The target is the bacterial very short patch repair protein.

Target sequence: MSRQGSRDTAPEVAVRKLLHAGGLRYRVNAPVIGMPRRTIDIVFPRARIAVFLDGCFWHGCPQHATSPKSNAEWWRAKLDKNMARDQETSEHLRAAGWTVLRFWEHIPAEEIAATVRAAVEHEKRVRGRPTQGGADG

Starting binder sequence: QLSKEAKEMIELAKLLAKKYLKEQGDADFFVKHAREFVEFFFSPKEAREIMKEVEKFVERLKEEKRRR

This is the structural model for those sequences.
């Protein structure tokens, strides 16, 4: 069923607008190959770059890691497992040759977009660089 | 009907929603990430019930902020 606006949140839209204005082409909400229940927020398939925007309360942000006064151990255990899931996803993608960029939601969209653009431009430069002369085969 | 853990998750999510929206966070972003978290830890049936309560609470908070 279509959920209006559930995938187009303000932080995601802000970053995507800046990327689009910079001439970058991307896909959104793509499933992780081999982990179909896990999604990548912003994907550059040709550059093999995966971008995640992590909600601060849910992913262990140092600035916003909340410890409730009751059930703090229960909550910490959930956070640790969710962070382990984040790490597992990132390691899986990296093993498949992807560059993985993760950003806390509190990071300004301009900073996120600049970092992502620099990564995409780096991948373009590496791929566009001529092979060294003198190869025999 | 709901397990104790599901009820605790609802109460915690409500607390977090109040803090997040007070700090000018985007309600849709909160709900999206709450859903991803809840769906990871709870059965599909309980996750739907948890998120129904969380979404209802978040909508109430948005209405209260608009009136202020």
């Amino acid at each position: 069923m279509s959920r209006q606006g559930s995938r187009d949140t303000a932080p995601e839209v802000a970053v995507r607008k800046l990327l689009h204005a910079g001439g970058l082409r991307y896909r959104v909400n793509a499933p992780v190959i081999g982990m179909p229940r896990r999604t990548i927020d912003i994907v550059f398939p040709r550059a093999r770059i995966a971008v995640f925007l992590d909600g601060c309360f849910w992913h262990g942000c140092p600035q916003h890691a909340t410890s409730p006064k009751s059930n703090a151990e229960w909550w910490r255990a959930k956070l640790d497992k969710n962070m382990a899931r984040d790490q597992e996803t990132s390691e899986h993608l990296r093993a498949a040759g992807w560059t993985v960029l993760r950003f806390w939601e509190h990071i300004p969209a301009e900073e996120i977009a600049a970092t992502v653009r620099a990564a995409v431009e780096h991948e373009k430069r590496v791929r566009g660089r001529p092979t060294q002369g003198g190869a025999d085969g | 009907q709901l397990s104790k853990e599901a009820k605790e998750m609802i109460e915690l999510a409500k607390l977090l929603a109040k803090k997040y929206l007070k700090e000018q966070g985007d309600a849709d972003f909160f709900v999206k990430h709450a859903r991803e978290f809840v769906e990871f830890f709870f059965s599909p049936k309980e996750a739907r019930e948890i998120m129904k309560e969380v979404e209802k609470f978040v909508e109430r908070l948005k209405e209260e902020k608009r009136r202020r």

All structures and binding outcomes described here were predicted from models of the complex, not measured.

The first candidate changed the binder's histidine 33 to phenylalanine and phenylalanine 37 to tryptophan, both in helix 2. His33 had hydrogen-bonded to the target's Leu53 backbone and touched Trp58, while Phe37 lay against the target's Trp58, Trp75, Lys78 and Asn82. The pair scored far below the starting design, with no reliable binding pose. A lost hydrogen bond or crowding could have been responsible.

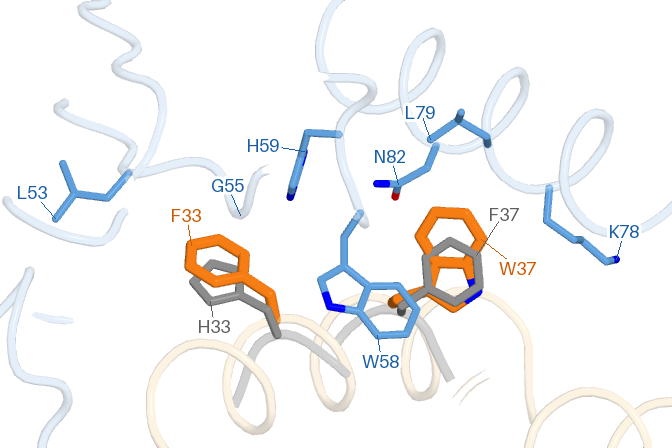
Histidine 33 to phenylalanine and phenylalanine 37 to tryptophan near the target's Leu53, Trp58 and Lys78, with old side chains gray, new ones orange and target residues blue. The close-ups each come from a single predicted structure, whose polar contacts are dashed; the discussion ignores those that don't recur across predictions.

Next came phenylalanine 37 to asparagine and phenylalanine 41 to serine, replacing neighboring rings that both touched the target's Lys78 and Asn82. Predicted affinity decreased sharply, and the binder found no convincing placement. Small polar groups probably could not supply the same packing.

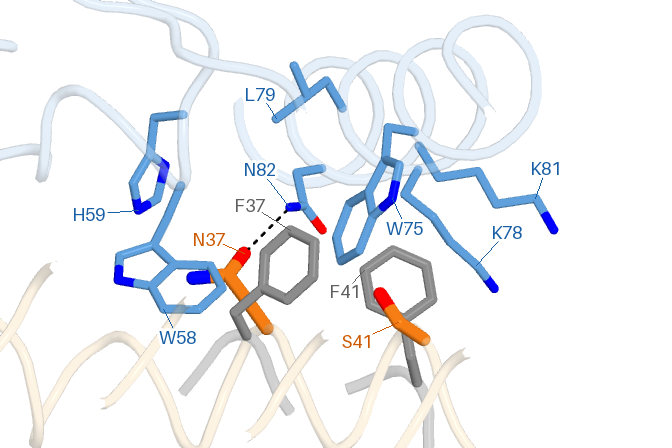
Phenylalanine 37 to asparagine and phenylalanine 41 to serine, with the target's Trp58, Lys78 and Asn82.

Aspartate 26 to serine was paired with lysine 32 to tyrosine. Asp26, in a binder loop, had hydrogen-bonded to the target's Ala10 backbone, and Lys32 had formed salt bridges with the target's Glu12 and Asp41. The predicted effect was strongly negative. No trustworthy complex emerged, perhaps because a positive charge had been withdrawn from an acidic patch.

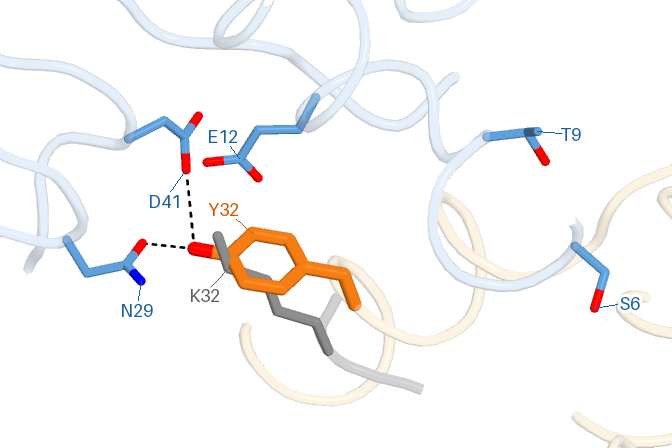
Lysine 32 to tyrosine beside the target's Thr9, Glu12 and Asp41.

Histidine 33 to leucine and phenylalanine 41 to tryptophan altered the residues touching the target's Leu53 and Trp58 and its Lys78, Lys81 and Asn82, respectively. They were predicted to impair binding severely, again leaving the pose uncertain. Leucine's side chain cannot hydrogen-bond, and tryptophan may have been too large.

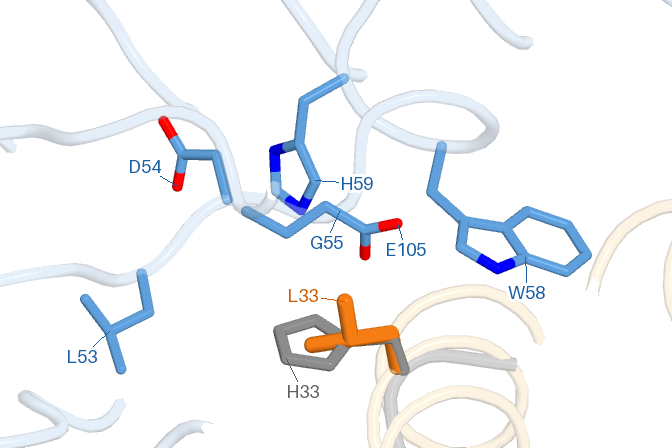
Histidine 33 to leucine near the target's Leu53, Gly55 and Trp58.

Another candidate combined aspartate 28 to asparagine, at a contact with the target's Thr9, and phenylalanine 37 to tyrosine, against its Trp58 and Trp75. It scored far below the start and could not be placed reliably. Position 37 may have had no room for a hydroxyl, although the charge lost at 28 could also have mattered.

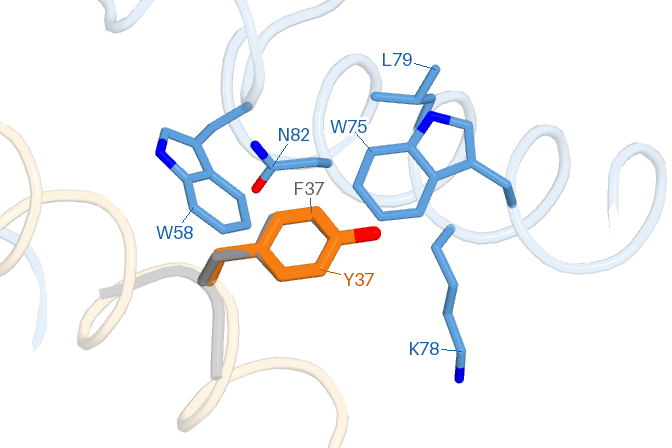
Phenylalanine 37 to tyrosine among the target's Trp58, Trp75 and Asn82.

Glutamate 5 to aspartate, in helix 1, came with glutamate 36 to arginine. Glu5 had only grazed the target's Trp74 and Lys78, and Glu36 sat near the target's like-charged Asp41. Predicted affinity increased, making this the current lead. Asp5 hydrogen-bonded to Trp74, the binder's Glu8 settled against that ring, and Arg36 formed a salt bridge with Asp41. Turning repulsion into attraction plausibly helped, though neither mutation was tested alone.

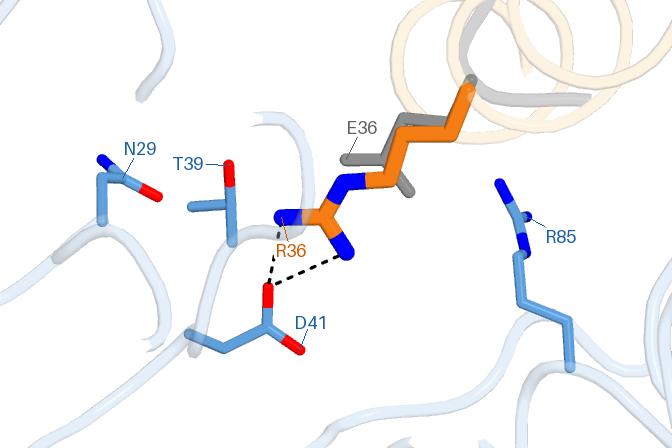
Glutamate 36 to arginine beside the target's Thr39, Asp41 and Arg85.

On that background, glutamine 1 to asparagine accompanied leucine 12 to arginine. Gln1 had no lasting target contact, whereas Leu12 rested on the target's Pro68 and Trp75. The pair was predicted to improve binding and was carried forward. Asn1 remained free, while Arg12 kept leucine's contacts and hydrogen-bonded to the target's Ser70 backbone. Arginine likely suited this site because its stem can pack while its tip reaches polar atoms.

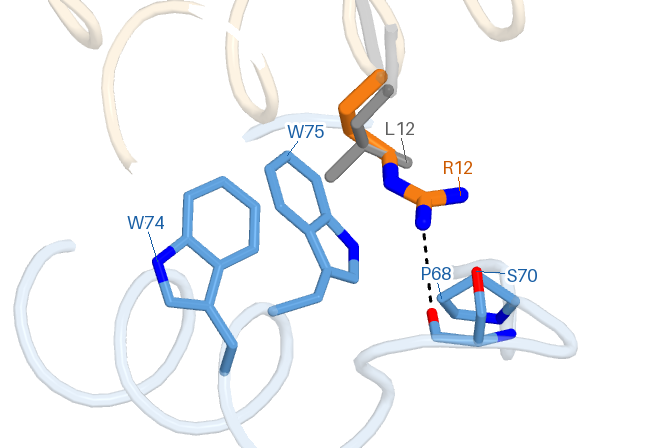
Leucine 12 to arginine near the target's Pro68, Ser70 and Trp75.

Aspartate 5 to isoleucine and phenylalanine 40 to methionine followed. In the current lead, Asp5 hydrogen-bonded to the target's Trp74 and paired with its Lys78, and Phe40 lay on its Lys81 and Arg85. The candidate was predicted to be very harmful. Ile5 touched Trp74 without either polar interaction, and Met40 kept only Arg85, so both sites probably suffered.

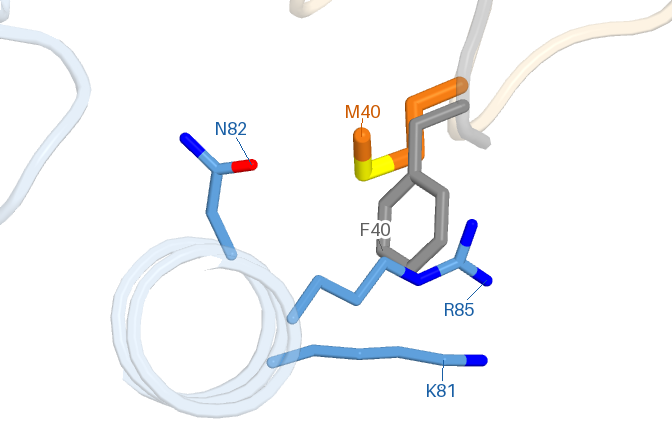
Phenylalanine 40 to methionine beside the target's Lys81, Asn82 and Arg85.

The next mutations were aspartate 28 to threonine and alanine 34 to leucine, whose original side chains touched the target's Arg7 and Trp58, respectively. The result scored far below the current lead. Thr28 held no stable contact, Leu34 still met Trp58, and the binder's Asp5 lost its salt bridge. The larger leucine may have disturbed how the binder sat on Trp58.

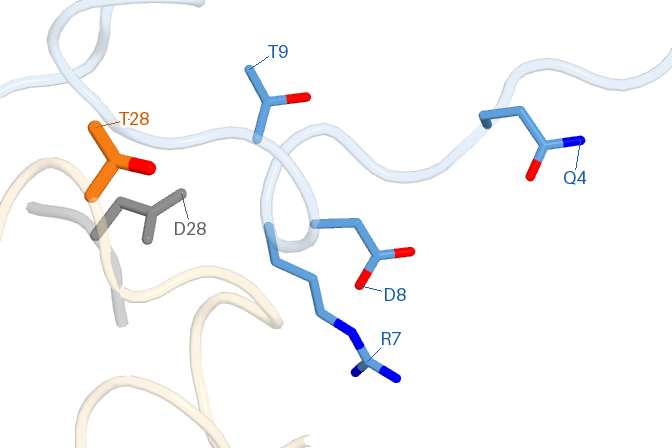
Aspartate 28 to threonine near the target's Arg7, Asp8 and Thr9.

Leucine 16 to tyrosine was tried with glutamate 59 to arginine. Leu16 nestled among the target's Phe57, Trp58 and Trp75, while Glu59 in helix 3 lay outside the interface. Predicted affinity decreased. Arg59 gained no contact and Tyr16 lost Trp75, suggesting that leucine fitted this aromatic cluster more closely.

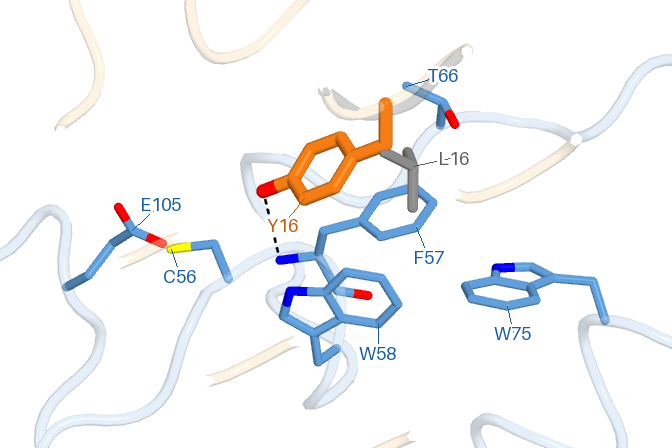
Leucine 16 to tyrosine among the target's Phe57, Trp58 and Trp75.

Alanine 13 to leucine and aspartate 28 to histidine changed one residue with no regular target partner and one touching the target's Arg7. The predicted effect was negative. Leu13 reached the target's Trp58, and His28 touched its Thr9 and hydrogen-bonded to its Asp8 backbone. However, the binder's Asp5 lost both polar interactions, so the gains may have come at the cost of shifting helix 1.

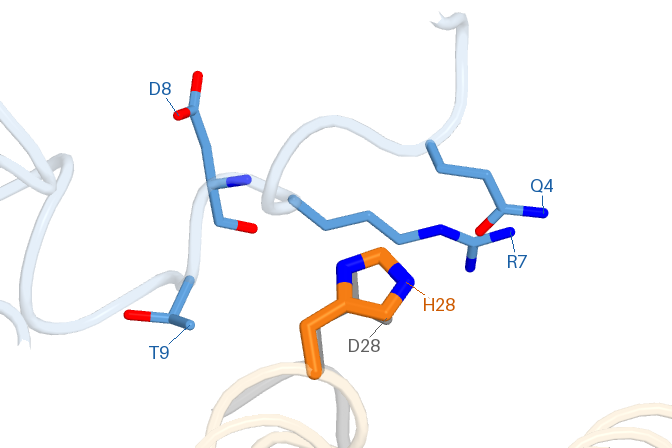
Aspartate 28 to histidine near the target's Arg7, Asp8 and Thr9.

Aspartate 5 to tyrosine was combined with histidine 33 to isoleucine. Asp5 engaged the target's Trp74 and Lys78, while His33 by now only brushed its Leu53, Gly55, Trp58 and His59. The pair was predicted to impair binding greatly. Tyr5 lay on Trp74 and Ile33 on Gly55 and Trp58, but this packing apparently could not replace Asp5's hydrogen bond and salt bridge.

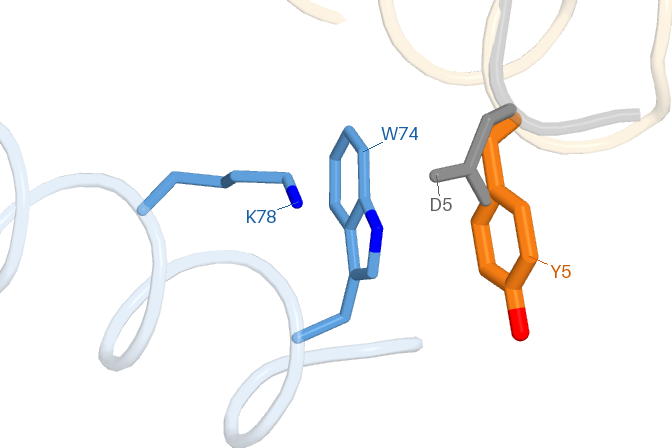
Aspartate 5 to tyrosine beside the target's Trp74 and Lys78.

Then came glutamate 8 to leucine and histidine 33 to lysine. Glu8 had hydrogen-bonded to the target's Asn71 and touched its Trp74, and His33 made only those glancing contacts. This candidate scored above the current lead and replaced it. Leu8 packed against Asn71 and Trp74, while Lys33 formed salt bridges with the target's Glu12 and Asp41 and hydrogen-bonded to its Leu53 backbone. The binder's Lys32 gave up Asp41. A flexible, positive side chain seemed to suit this acidic site as the nonpolar replacements had not, though Leu8 may have shared the credit.

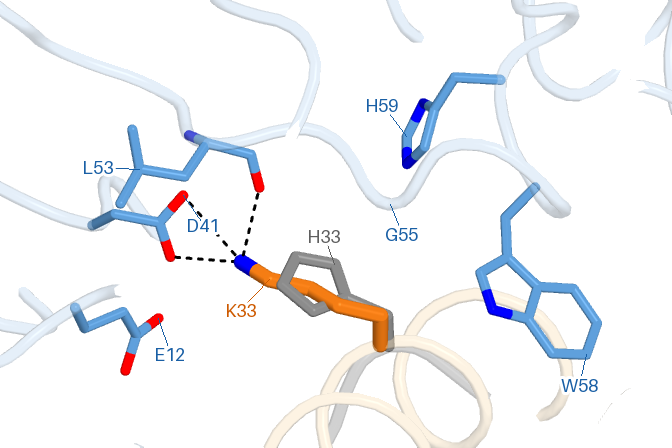
Histidine 33 to lysine among the target's Glu12, Asp41 and Leu53.

Lysine 19 to glutamate was paired with aspartate 26 to serine. Lys19 rested on the target's Phe57 and Thr66, and Asp26 touched its Ala10 and Pro11. Predicted affinity was essentially unchanged, and neither mutation was kept. Glu19 retained Phe57, while Ser26 touched Ala10 without the backbone hydrogen bond. This tolerance hinted that Tyr32 had been the trouble in the earlier Ser26 candidate, although the background differed.

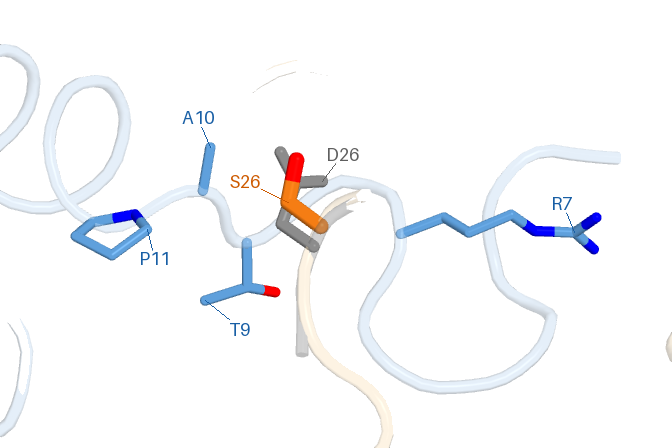
Aspartate 26 to serine near the target's Thr9, Ala10 and Pro11.

Glutamine 24 to glycine changed a loop residue with no persistent contact, and lysine 32 to arginine changed one touching the target's Thr9, Glu12 and Asn29. Together they were predicted to be harmless, and the current lead stayed. Gly24 grazed the target's Arg7, and Arg32 kept only the Glu12 salt bridge, suggesting that charge mattered most there.

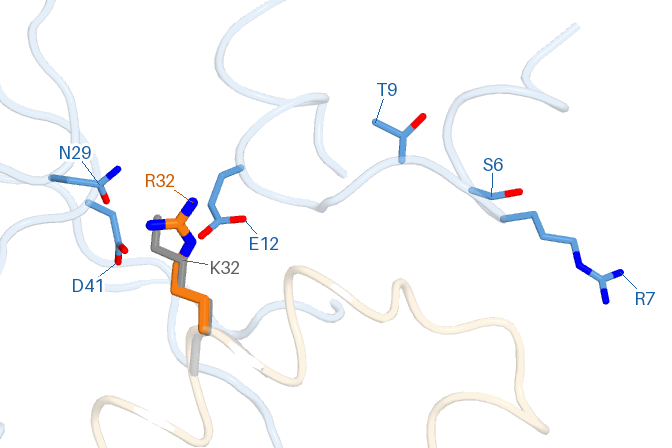
Lysine 32 to arginine beside the target's Thr9, Glu12 and Asn29.

Phenylalanine 40 to aspartate and phenylalanine 41 to tryptophan replaced the rings covering the target's Lys78, Lys81, Asn82 and Arg85. Predicted affinity decreased steeply. Asp40 formed a salt bridge with Arg85 but lost Lys81, and Trp41 touched only Lys81. Despite its positive charge, this surface seemed to favor phenylalanines lying across the hydrocarbon stems of its side chains.

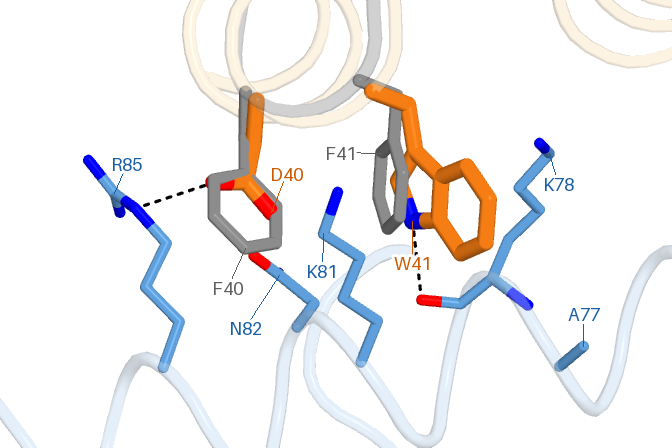
Phenylalanine 40 to aspartate and phenylalanine 41 to tryptophan, with the target's Lys78, Lys81 and Arg85.

Lysine 19 to glutamate, at the target's Phe57 and Thr66, was also combined with glutamine 24 to glycine, just off the interface. The candidate scored level with the current lead and was set aside. Glu19 again kept only Phe57, and Gly24 had no stable partner. The binder's Asp26 lost its hydrogen bond, which again appeared dispensable.

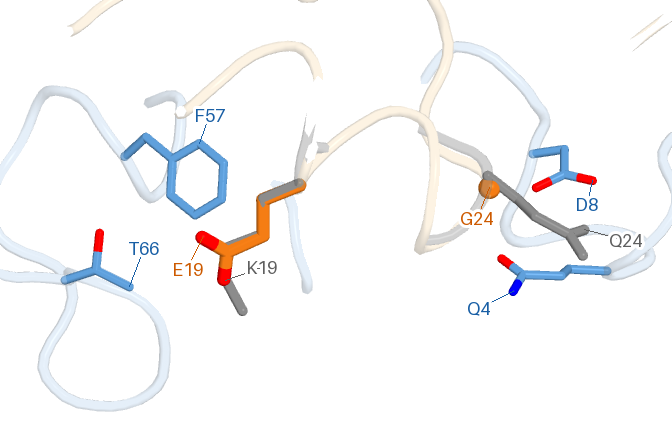
Lysine 19 to glutamate and glutamine 24 to glycine, with the target's Gln4, Asp8, Phe57 and Thr66.

Lysine 19 to glutamate was then joined by aspartate 28 to serine, changing contacts with the target's Phe57 and Thr66 and with its Thr9. The predicted effect was neutral, leaving the current lead in place. Glu19 stayed on Phe57 and Ser28 skimmed the target's Ala10, while nearby contacts were traded, perhaps evenly. Aspartate at 28 was thus not essential here, so its loss alone may not explain the earlier setbacks.

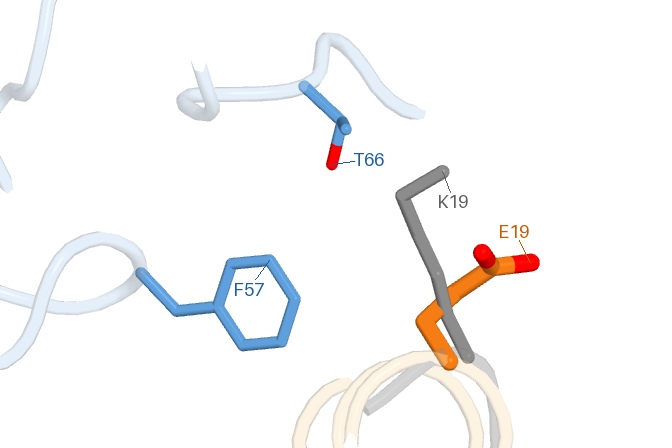
Lysine 19 to glutamate beside the target's Phe57 and Thr66.

The best design overall was the candidate that introduced Leu8 and Lys33, and it also carried Asn1, Asp5, Arg12 and Arg36. It scored far above the start, with a confidently modeled interface.

Final binder sequence: NLSKDAKLMIERAKLLAKKYLKEQGDADFFVKKARRFVEFFFSPKEAREIMKEVEKFVERLKEEKRRR

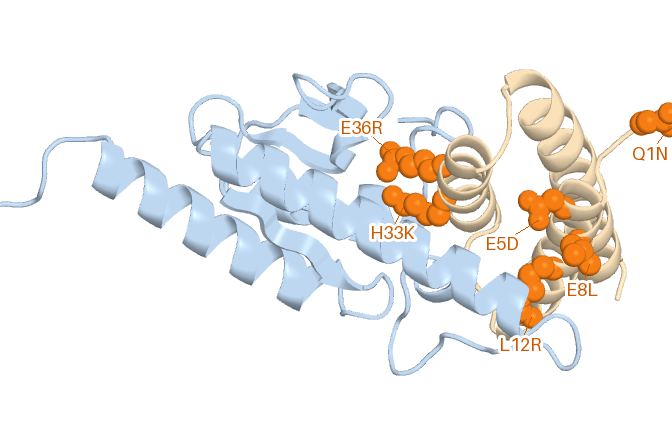
The final complex, with the target pale blue, the binder pale orange and side chains that differ from the start as orange spheres.

The predictions favor a binder that covers the target's Phe57, Trp58, Trp74 and Trp75 with well-fitted nonpolar side chains: Leu8, Met9, Leu16, Phe30, a small Ala34 and Phe37. Phenylalanines at 40 and 41 extend that cover over the target's Lys78, Lys81, Asn82 and Arg85. The binder's Tyr20 and Phe29, both reaching the target's Glu105, were never varied.

Around this core, the models favor positive side chains at binder positions 32, 33 and 36, facing the target's Glu12 and Asp41. They also favor aspartate at 5 for the target's Trp74 and Lys78, and arginine at 12 to pack on its Pro68 and Trp75 while hydrogen-bonding to the nearby loop. Binder positions 19, 24 and 26 appear more forgiving.

The predictions argue against nonpolar or aromatic replacements at 5 and 33, an acid at 36, extra bulk at 13, 16 or 34, and replacing the phenylalanines at 37, 40 and 41, even with close relatives. Because the mutations came in pairs, each of these preferences remains an inference.